Side-chain swaps in an antibody Fv against a Duganella peptide

The surface covered by the binder lay on a putative modified peptide from unclassified Duganella. It comprised helices and loops rich in nonpolar side chains, along with some polar and charged residues and the C-terminal tail.

Target sequence: MNLPSHSSDAVNVLLDKLANDDDFRAKLLAQPAETLAGIGINAGAGDIPDLRTLPSKEVVQANRVAMQEKLGSPVAMALFLLAGTV

Starting Fv: VH: QVQLQQSGPGLVKPSQTLSLTCGISGDSVTNIFSDWNWLRQSPSRGLEWLGRTSQFNEGGNDYAVSMKSRITINPDTSRNQFSLQLNSVTPEDTAVYYCARQEFSSSEPTQPLFDVWGRGTLVTVSS VL: QSVLTQPPSASGTPGQRVTISCSGSSSNIGRYGVNWYQQVPGKPPKLLIYYNNNRASGVSDRFSGSKSGTSASLAISGLQSEDEADYYCEAWDSSLRAWVFGGGTKLTVL

A model of the two together, with the target as the first chain:
């Protein structure tokens, strides 16, 4: 069980779950704010976009480093991943 | 440094298919942080977003609801370009067509912006 | 009819400050950020302001943006002849599921 204690820990947990965990992916689509809060990512009220899809596990795996380098915070990462399709 | 080069015919007959191509230099059509868009501009409708293709999400493409039944946007990875096909055109489709890059930034990850535009292609739909 | 409403024209003399308004609704400007574009005749639009008040790279600090409620404003201080152009606001609209643009404001520098 990986409860994050730092922002880099939270990013790693998010990417690990998106790459590997079907139940987490389903919960994130259904209840994004609650699911993110469960791994220590607190997005502001109303900042969470309408979510249609998530990137595939393969896209997350292939682009993990690029995402970490481009998106420097857990909140920015989460919002980008949820807003990838309107 | 990123540049978009548009090509395609400027005259199309009613009921036919409008086809345009946008070449990309200085970036890749597969860049997960960029979406590749078509827009158009006419005196009667102003600036109008038509749709986009993205290599990020499994859905790939988003089209304006008003265009959805007639539009296709396809990436071409081998040529580093993307295309627009608009079927069953009428004179109301006469416009300057633009391709544009939509960029996502770390500071505003949900608010992308059209930061690079092609030069535009006037397409006239007339018999 | 544009989803976002702008005055069709604006004018000023060199050195003056001009503002251009953009009126939307709760489905667009009321929820999402506003971008502004400059278009010189015969050229494509050029990004000026993104997410309400951030200037794009290379854009003069004479340009500024703001948003309040369902309305946004572009301000141009120290007006110069080169500012003569069309100006468009833009935002995402959740009801239409599209990026929507204002009808444009033709700025004349007298």
């Amino acid at each position: 069980m990986n409860l994050p204690s730092h922002s880099s820990d939270a990013v790693n947990v998010l990417l690990d779950k998106l790459a590997n965990d079907d139940d987490f992916r389903a919960k994130l689509l259904a209840q994004p704010a609650e699911t993110l809060a469960g791994i220590g990512i607190n997005a502001g009220a109303g900042d969470i976009p309408d979510l249609r899809t998530l990137p595939s596990k393969e896209v997350v795996q292939a682009n993990r480093v690029a995402m970490q380098e481009k998106l420097g915070s857990p909140v920015a990462m989460a919002l980008f991943l949820l807003a990838g399709t309107v | 440094q990123v540049q978009l080069q548009q090509s395609g015919p400027g005259l199309v007959k009613p009921s036919q298919t409008l086809s345009l191509t946008c070449g990309i230099s200085g970036d890749s059509v597969t860049n997960i942080f960029s979406d590749w868009n078509w827009l158009r501009q006419s005196p009667s409708r102003g600036l109008e977003w038509l749709g986009r293709t993205s290599q990020f999400n499994e859905g790939g493409n988003d089209y304006a609801v008003s265009m959805k039944s007639r539009i296709t946007i396809n990436p071409d990875t081998s040529r580093n370009q993307f295309s627009l096909q608009l079927n069953s055109v009428t004179p109301e489709d006469t416009a300057v067509y633009y391709c544009a890059r939509q960029e996502f930034s770390s500071s505003e990850p949900t608010q992308p912006l059209f930061d690079v535009w092609g030069r535009g292609t006037l397409v006239t739909v007339s018999s | 009819q544009s989803v976002l409403t702008q005055p069709p024209s604006a004018s000023g003399t060199p050195g003056q400050r001009v503002t251009i308004s953009c009126s939307g609704s709760s489905s667009n400007i009321g929820r999402y950020g506003v971008n502004w574009y400059q278009q010189v005749p015969g050229k494509p639009p050029k990004l000026l302001i993104y997410y309400n008040n951030n200037r794009a790279s290379g854009v003069s600090d004479r340009f500024s943006g703001s948003k309040s409620g369902t309305s946004a404003s572009l301000a141009i201080s120290g007006l110069q002849s080169e500012d003569e152009a069309d100006y468009y606001c833009e935002a995402w609209d959740s009801s239409l599921r599209a990026w929507v643009f204002g009808g444009g404001t033709k700025l004349t520098v007298l």

All structures and binding effects here were predicted by a model, and experiments might show otherwise. Binder residues are marked HC (heavy chain) or LC (light chain), and unmarked residues belong to the target. Numbering runs sequentially along each chain. Each round began from the best design so far, called the parent.

1. The first round swapped R to N at HC position 52, F to L at HC position 56 and R to I at LC position 97. HC R52 had grazed the target's tail, HC F56 had rested against P55, F80, L81 and G84, and LC R97 had lacked a steady partner. The predicted interaction kept roughly the strength of the parent, which was retained. HC L56 held only P55 and F80, HC N52 made no lasting contact, and LC I97 reached L51, so gains may have offset losses.

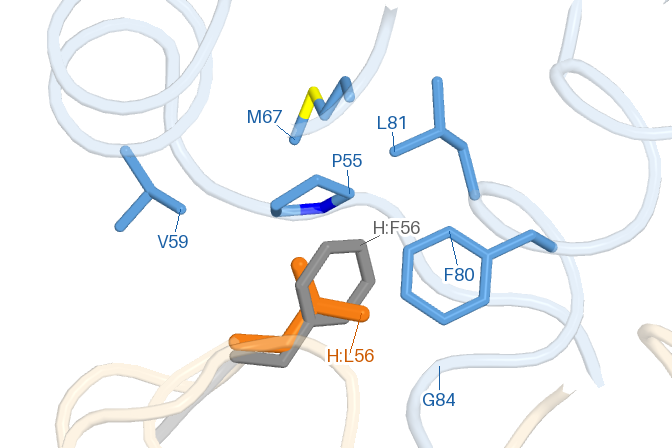
F to L at HC position 56, with the old side chain gray, the new one orange, and target residues including P55, F80 and L81 blue. The close-ups each come from a single predicted structure, whose polar contacts are dashed; the text counts only contacts that most of the models share.

2. R to E at HC position 52, beside the target's tail, was paired with S to D at HC position 106, a CDR-H3 site touching L71. The modelled complex seemed far more loosely bound, and both swaps were dropped. No reliable pose emerged, so contacts could not explain the loss, although burying carboxylates near nonpolar surface is generally costly.

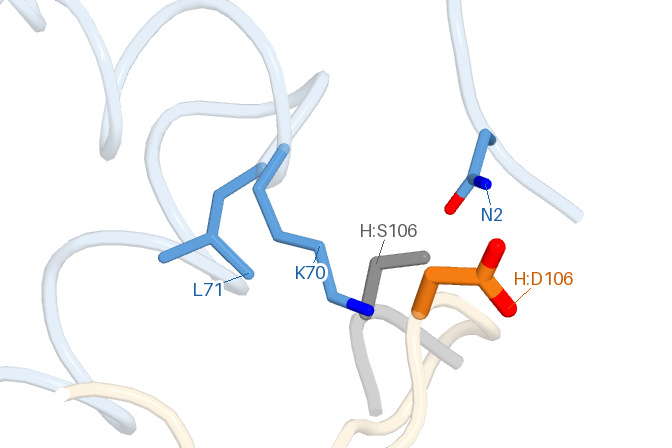
S to D at HC position 106, with target K70 and L71.

3. D was swapped to F at HC position 35, in CDR-H1, where the aspartate had made no steady contact. The binder was predicted to bind better and became the parent. The new ring settled against F80, suggesting that a hydrophobic partner suited this patch better than an unpaired charge.

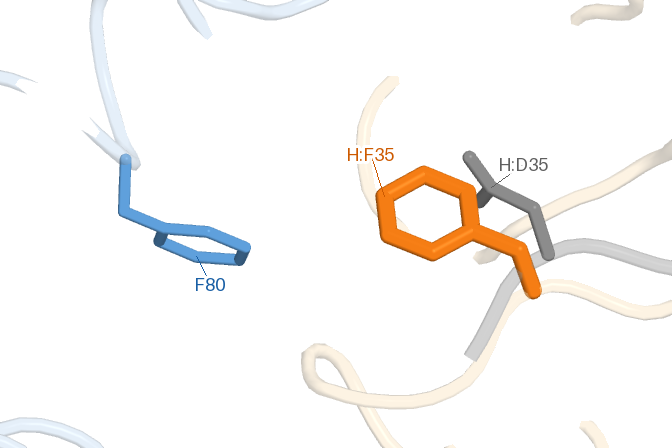
D to F at HC position 35, with target F80.

4. Next came F to W at HC position 33 and F to R at HC position 56. HC F33 had covered A66, M67, K70, L71 and F80, while HC F56 had met P55, F80, L81 and G84. The computed interaction lost much of its strength, and the parent stayed. In a shifted pose, HC W33 lost A66 and L71, while HC R56 lay along T53 to P55 and hydrogen-bonded to the backbone of F80 and L81. Either the larger ring or the new charge may have disturbed the fit.

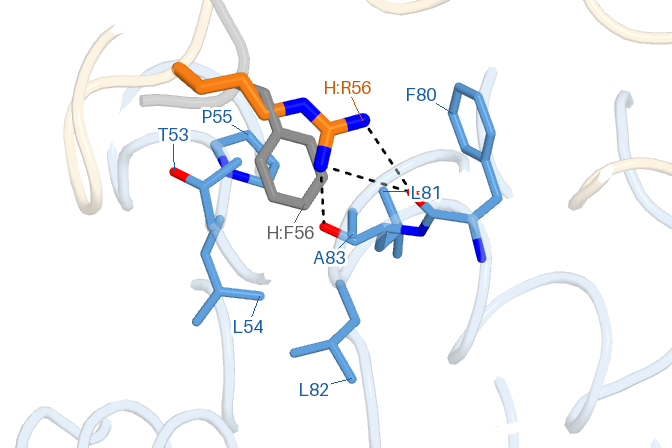
F to R at HC position 56, with the old binder laid onto the new pose near target P55, F80 and L81.

5. In CDR-H2, F to L at HC position 56 returned alongside N to H at HC position 57. The phenylalanine still touched P55, F80, L81 and G84, whereas the asparagine only brushed T53. The modelled complex seemed more tightly bound, and both swaps were carried forward. HC L56 kept P55 and F80, and HC H57 spread over T53, L54, P55 and G84, hydrogen-bonding to the L54 backbone. This wider coverage of the loop may have helped, though neither swap was tested alone.

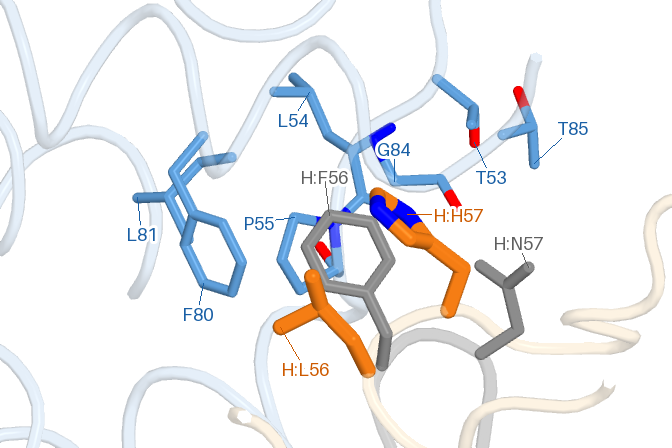
F to L at HC position 56 and N to H at HC position 57, with target T53, L54, P55, F80 and G84.

6. This round combined E to T at HC position 103, T to A at HC position 110 and R to E at LC position 97. HC E103 had formed a salt bridge with K70, HC T110 had touched L79 and A83, and LC R97 had leaned on L51. Predicted binding worsened, and the variant was set aside. The salt bridge vanished, and HC A110 and LC E97 made only glancing contact. Any of these losses could have been responsible.

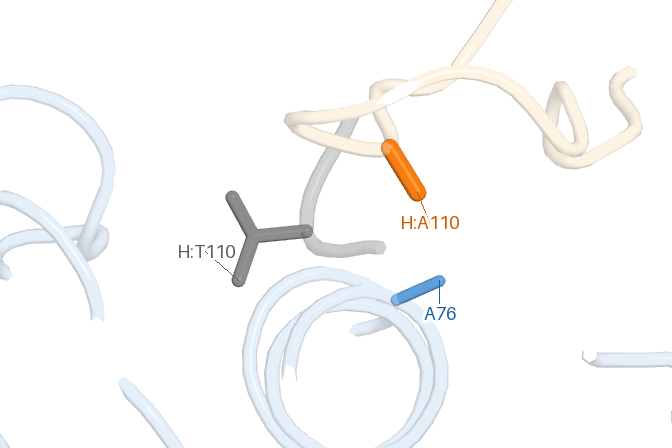
T to A at HC position 110, with the old binder laid onto the new pose near target A76.

7. F to Y at HC position 35 accompanied P to A at HC position 109. Both old residues had touched F80, and the proline had also covered A76 and L79. The predicted interaction weakened greatly, and neither swap was kept. HC Y35 merely skimmed A83, and HC A109 had no stable partner. The added hydroxyl, the loss of the rigid proline ring, or both probably spoiled the packing around F80.

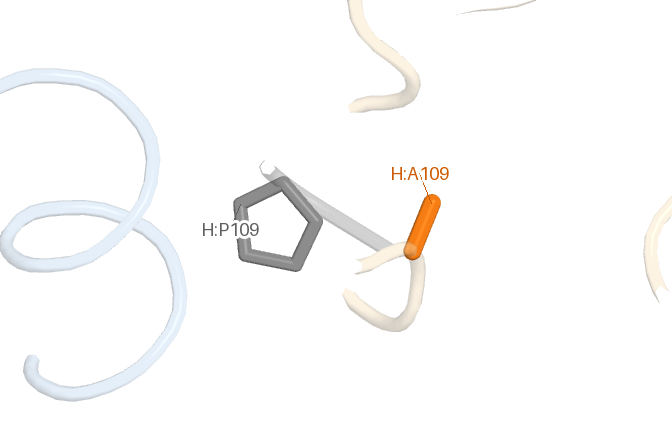
P to A at HC position 109, with the old binder laid onto the new pose and no target residue close enough to draw.

8. S was swapped to G at HC position 106, where the serine now only grazed A76. The modelled complex seemed more loosely bound, so the parent remained. The glycine sat lightly against K70, L71 and G72, while HC F35 lost F80 and HC D62 lost its hydrogen bond to the V86 backbone. Added loop flexibility may have unsettled these other contacts.

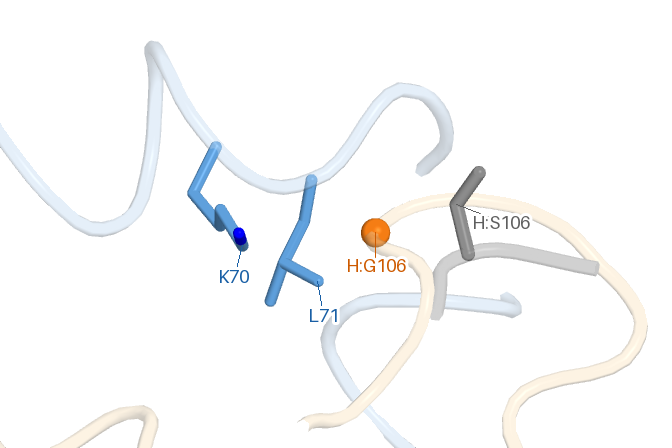
S to G at HC position 106, with target K70 and L71.

9. In CDR-L3, W was swapped to I at LC position 99, whose ring had rested on V86. The binder was expected to bind worse and was not kept. The isoleucine made no steady contact, and the framework residue HC D62 also let go of T85 and V86. A large ring here plausibly helped hold the tail between the two chains.

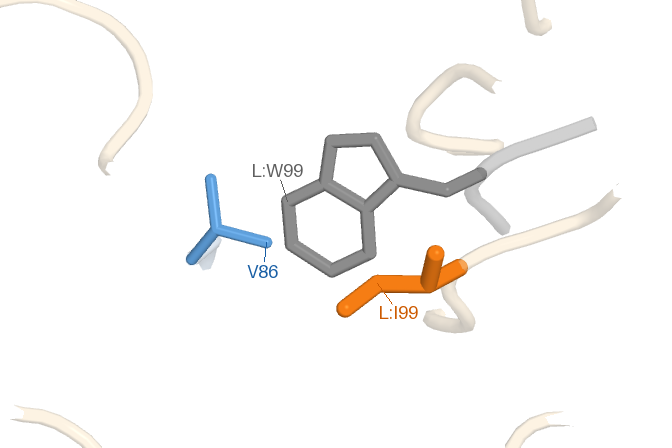
W to I at LC position 99, with target V86.

10. G to K at HC position 60, previously without a steady contact, joined S to G at HC position 106, which had brushed A76. The predicted interaction gained strength, and the variant became the parent. The pose shifted: HC G106 formed a backbone-to-backbone hydrogen bond with G72, HC R52 and HC H57 bonded to the backbone of A83 and T53 respectively, and HC F35 moved from F80 to G84. Since the glycine alone had hurt in round 8, the lysine made the difference in this pairing. It scarcely reached T53, so it may have acted through the change of pose.

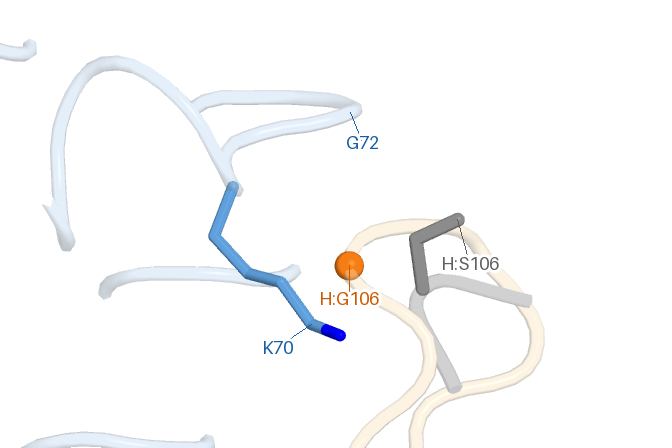
S to G at HC position 106, with target K70 and G72.

11. G to A at HC position 106 was tried with T to R at HC position 110. The glycine had bonded to G72, and the threonine had lain against A76 and L79. Binding was predicted to be poorer, and the parent stood. HC A106 lost the backbone bond, and HC R110 left the nonpolar helix for a salt bridge with D47. The new charge pair apparently did not repay what was given up.

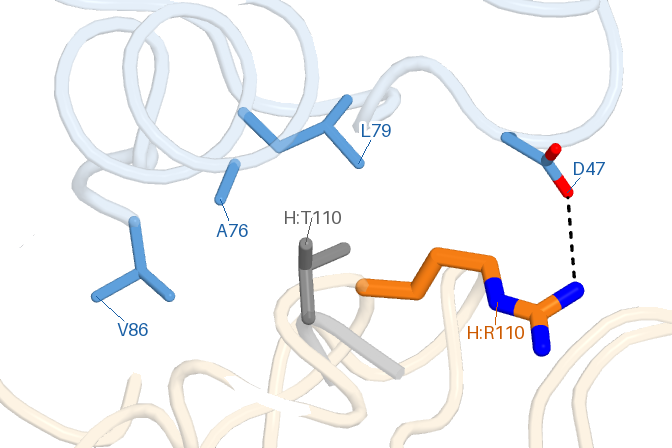
T to R at HC position 110, with target D47, A76 and L79.

12. Q was swapped to H at HC position 55, a CDR-H2 site with no lasting target contact. The modelled complex seemed less tightly bound, and the swap was discarded. The histidine just reached V59, while HC F104, in another loop, lost its packing with K70, A76 and M77. The contacts did not reveal how these changes were linked.

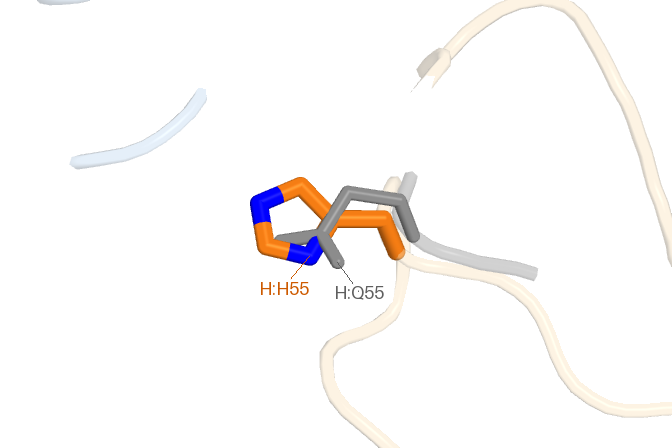
Q to H at HC position 55, with no target residue close enough to draw.

13. S to D at HC position 107 came with S to A at LC position 94. The HC serine had skimmed G72 and A76, and the LC serine had skimmed D50. The computed interaction lost strength against the parent, which was kept. HC D107 made no steady contact, LC A94 stayed near D50, and LC R31 gained a salt bridge to D50. These small changes left the decline largely unexplained.

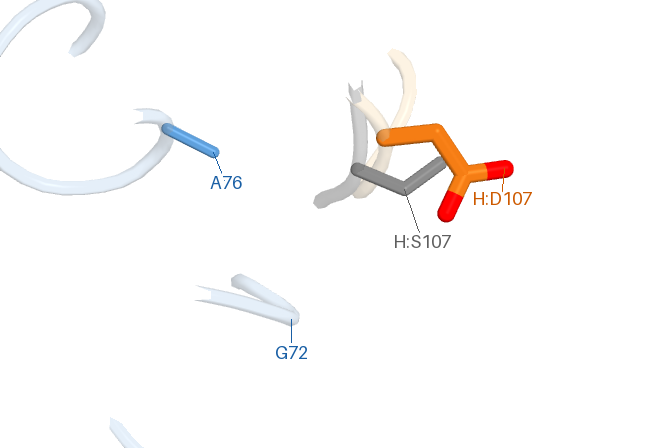
S to D at HC position 107, with target G72 and A76.

14. This round swapped F to N at HC position 35 and F to Y at HC position 104. HC F35 had touched G84, while HC F104 had nestled among K70, A76, M77 and F80, its backbone hydrogen-bonded to K70. The modelled complex seemed much more loosely bound, and both swaps were rejected. HC N35 lost contact, and HC Y104 retained only F80. Added polarity at either site probably suited this hydrophobic patch poorly.

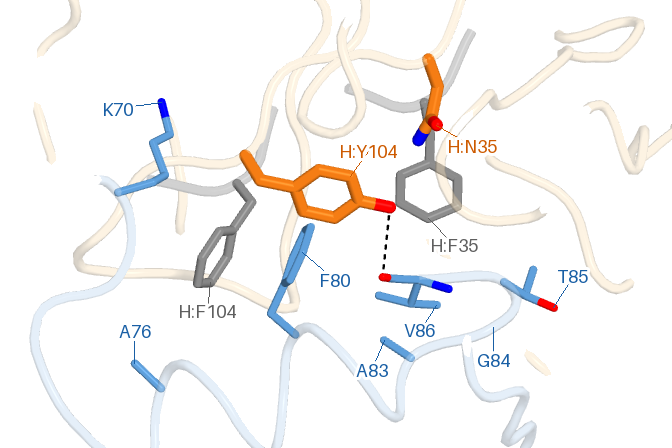
F to Y at HC position 104 and F to N at HC position 35, with target K70, A76, F80 and G84.

15. E to Q at HC position 58 was combined with R to Y at LC position 97. The glutamate had hydrogen-bonded to S56 and touched V59, and the arginine had grazed D50 and L51. The binder was predicted to bind worse, leaving the parent in place. HC Q58 kept V59 but not the S56 bond. LC Y97 pressed against D50 and L51, but LC W92 lost D50, so the new packing may have added too little to compensate.

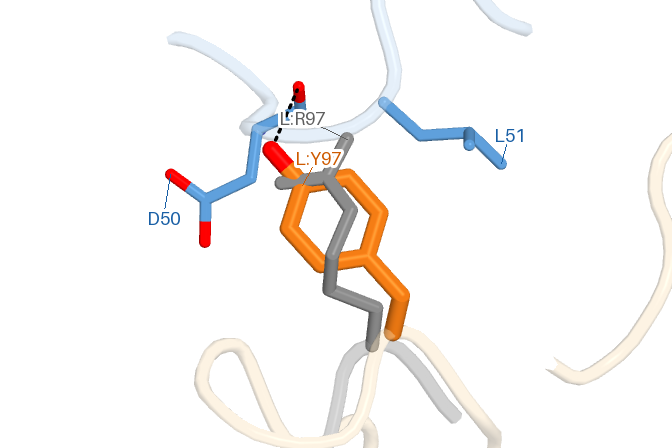
R to Y at LC position 97, with target D50 and L51.

16. The next swaps were F to W at HC position 104, G to F at LC position 33 and W to Y at LC position 99. HC F104 had contacted K70, A76, M77 and F80, while neither LC residue had a steady partner in this parent. The predicted interaction gained strength, and all three were carried forward. HC W104 kept the same partners, LC Y99 hydrogen-bonded to the T85 backbone, and LC F33 made no stable contact. HC F35 also returned to F80. Fuller packing by the indole or the new bond to the tail could have helped, but their shares could not be separated.

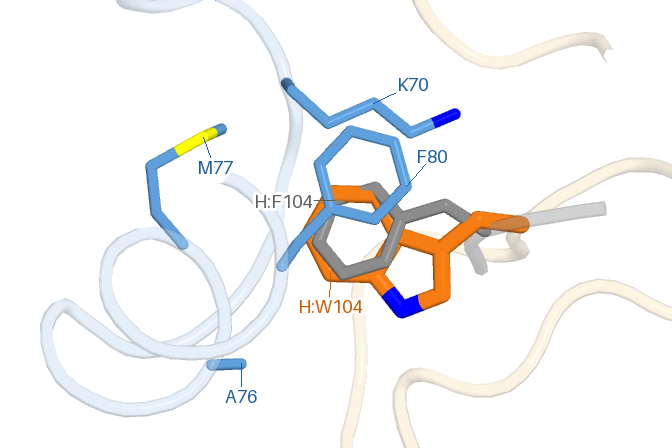
F to W at HC position 104, with target K70, A76, M77 and F80.

17. W was swapped to I at LC position 92, where the ring had covered T85 and V86. The modelled complex seemed about as tightly bound, and the parent was retained. The isoleucine still touched V86, as HC W49 now did, suggesting that a smaller hydrophobic residue was sufficient here.

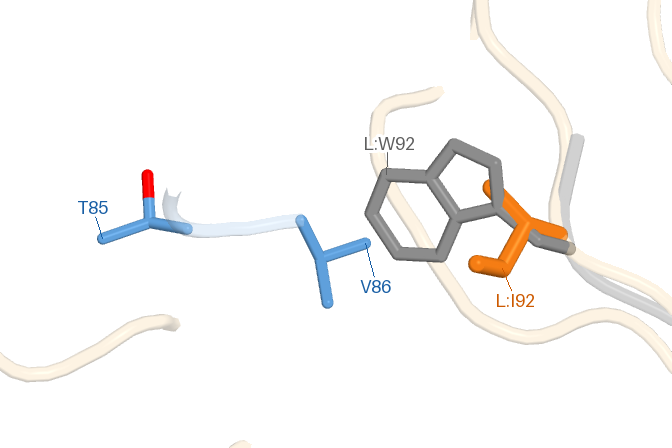
W to I at LC position 92, with target T85 and V86.

18. W was swapped to M at HC position 104, replacing the ring seated among K70, A76, M77 and F80. The binder was predicted to bind far worse, and the tryptophan stayed. Methionine touched K70, L71 and F80 but lost A76, M77 and the hydrogen bond to K70. Hydrophobicity alone was apparently not enough, and the site seemed to need a broad, rigid ring.

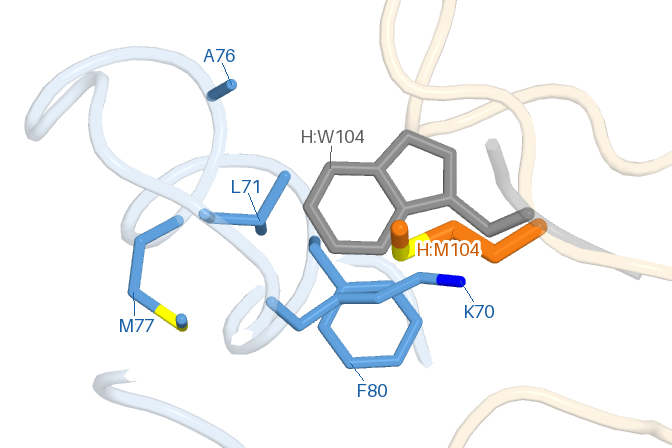
W to M at HC position 104, with target K70, L71, A76, M77 and F80.

The best design came from round 16 and was predicted to bind far better than the starting Fv. Its new residues were HC F35, HC L56, HC H57, HC K60, HC W104, HC G106, LC F33 and LC Y99.

Final Fv: VH: QVQLQQSGPGLVKPSQTLSLTCGISGDSVTNIFSFWNWLRQSPSRGLEWLGRTSQLHEGKNDYAVSMKSRITINPDTSRNQFSLQLNSVTPEDTAVYYCARQEWSGSEPTQPLFDVWGRGTLVTVSS VL: QSVLTQPPSASGTPGQRVTISCSGSSSNIGRYFVNWYQQVPGKPPKLLIYYNNNRASGVSDRFSGSKSGTSASLAISGLQSEDEADYYCEAWDSSLRAYVFGGGTKLTVL

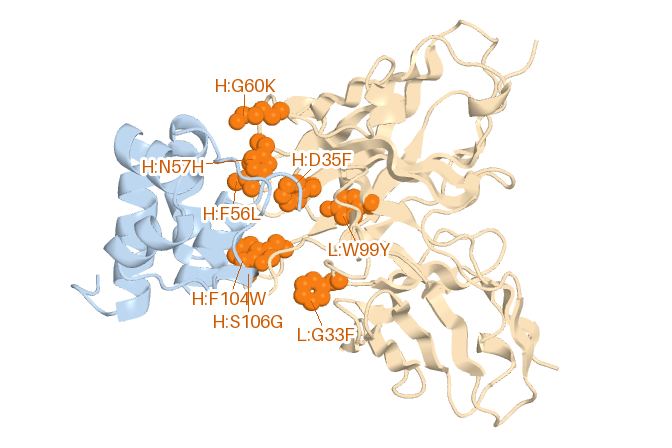
The whole final complex, with the target pale blue, the binder pale orange, and side chains that differ from the start as orange spheres.

The predictions favored a largely nonpolar enclosure around target F80, built from HC F33, HC F35, HC L56, HC W104 and HC T110. Single swaps gave the clearest support to phenylalanine at HC position 35 and a large ring at HC position 104. Around this core, the favored designs had histidine at HC position 57 near T53, and glycine at HC position 106 only when paired with lysine at HC position 60. At the target's tail, they favored an aromatic residue at LC position 99, whereas LC position 92 accepted either tryptophan or isoleucine.

The predictions disfavored methionine at HC position 104, isoleucine at LC position 99 and histidine at HC position 55. They also went against variants that put polar or charged groups in or near the core, even a tyrosine hydroxyl, or that trimmed HC P109 or HC T110 to alanine, although those swaps were tested only in combination. A new salt bridge or hydrogen bond was no guarantee of better predicted binding when existing packing was lost.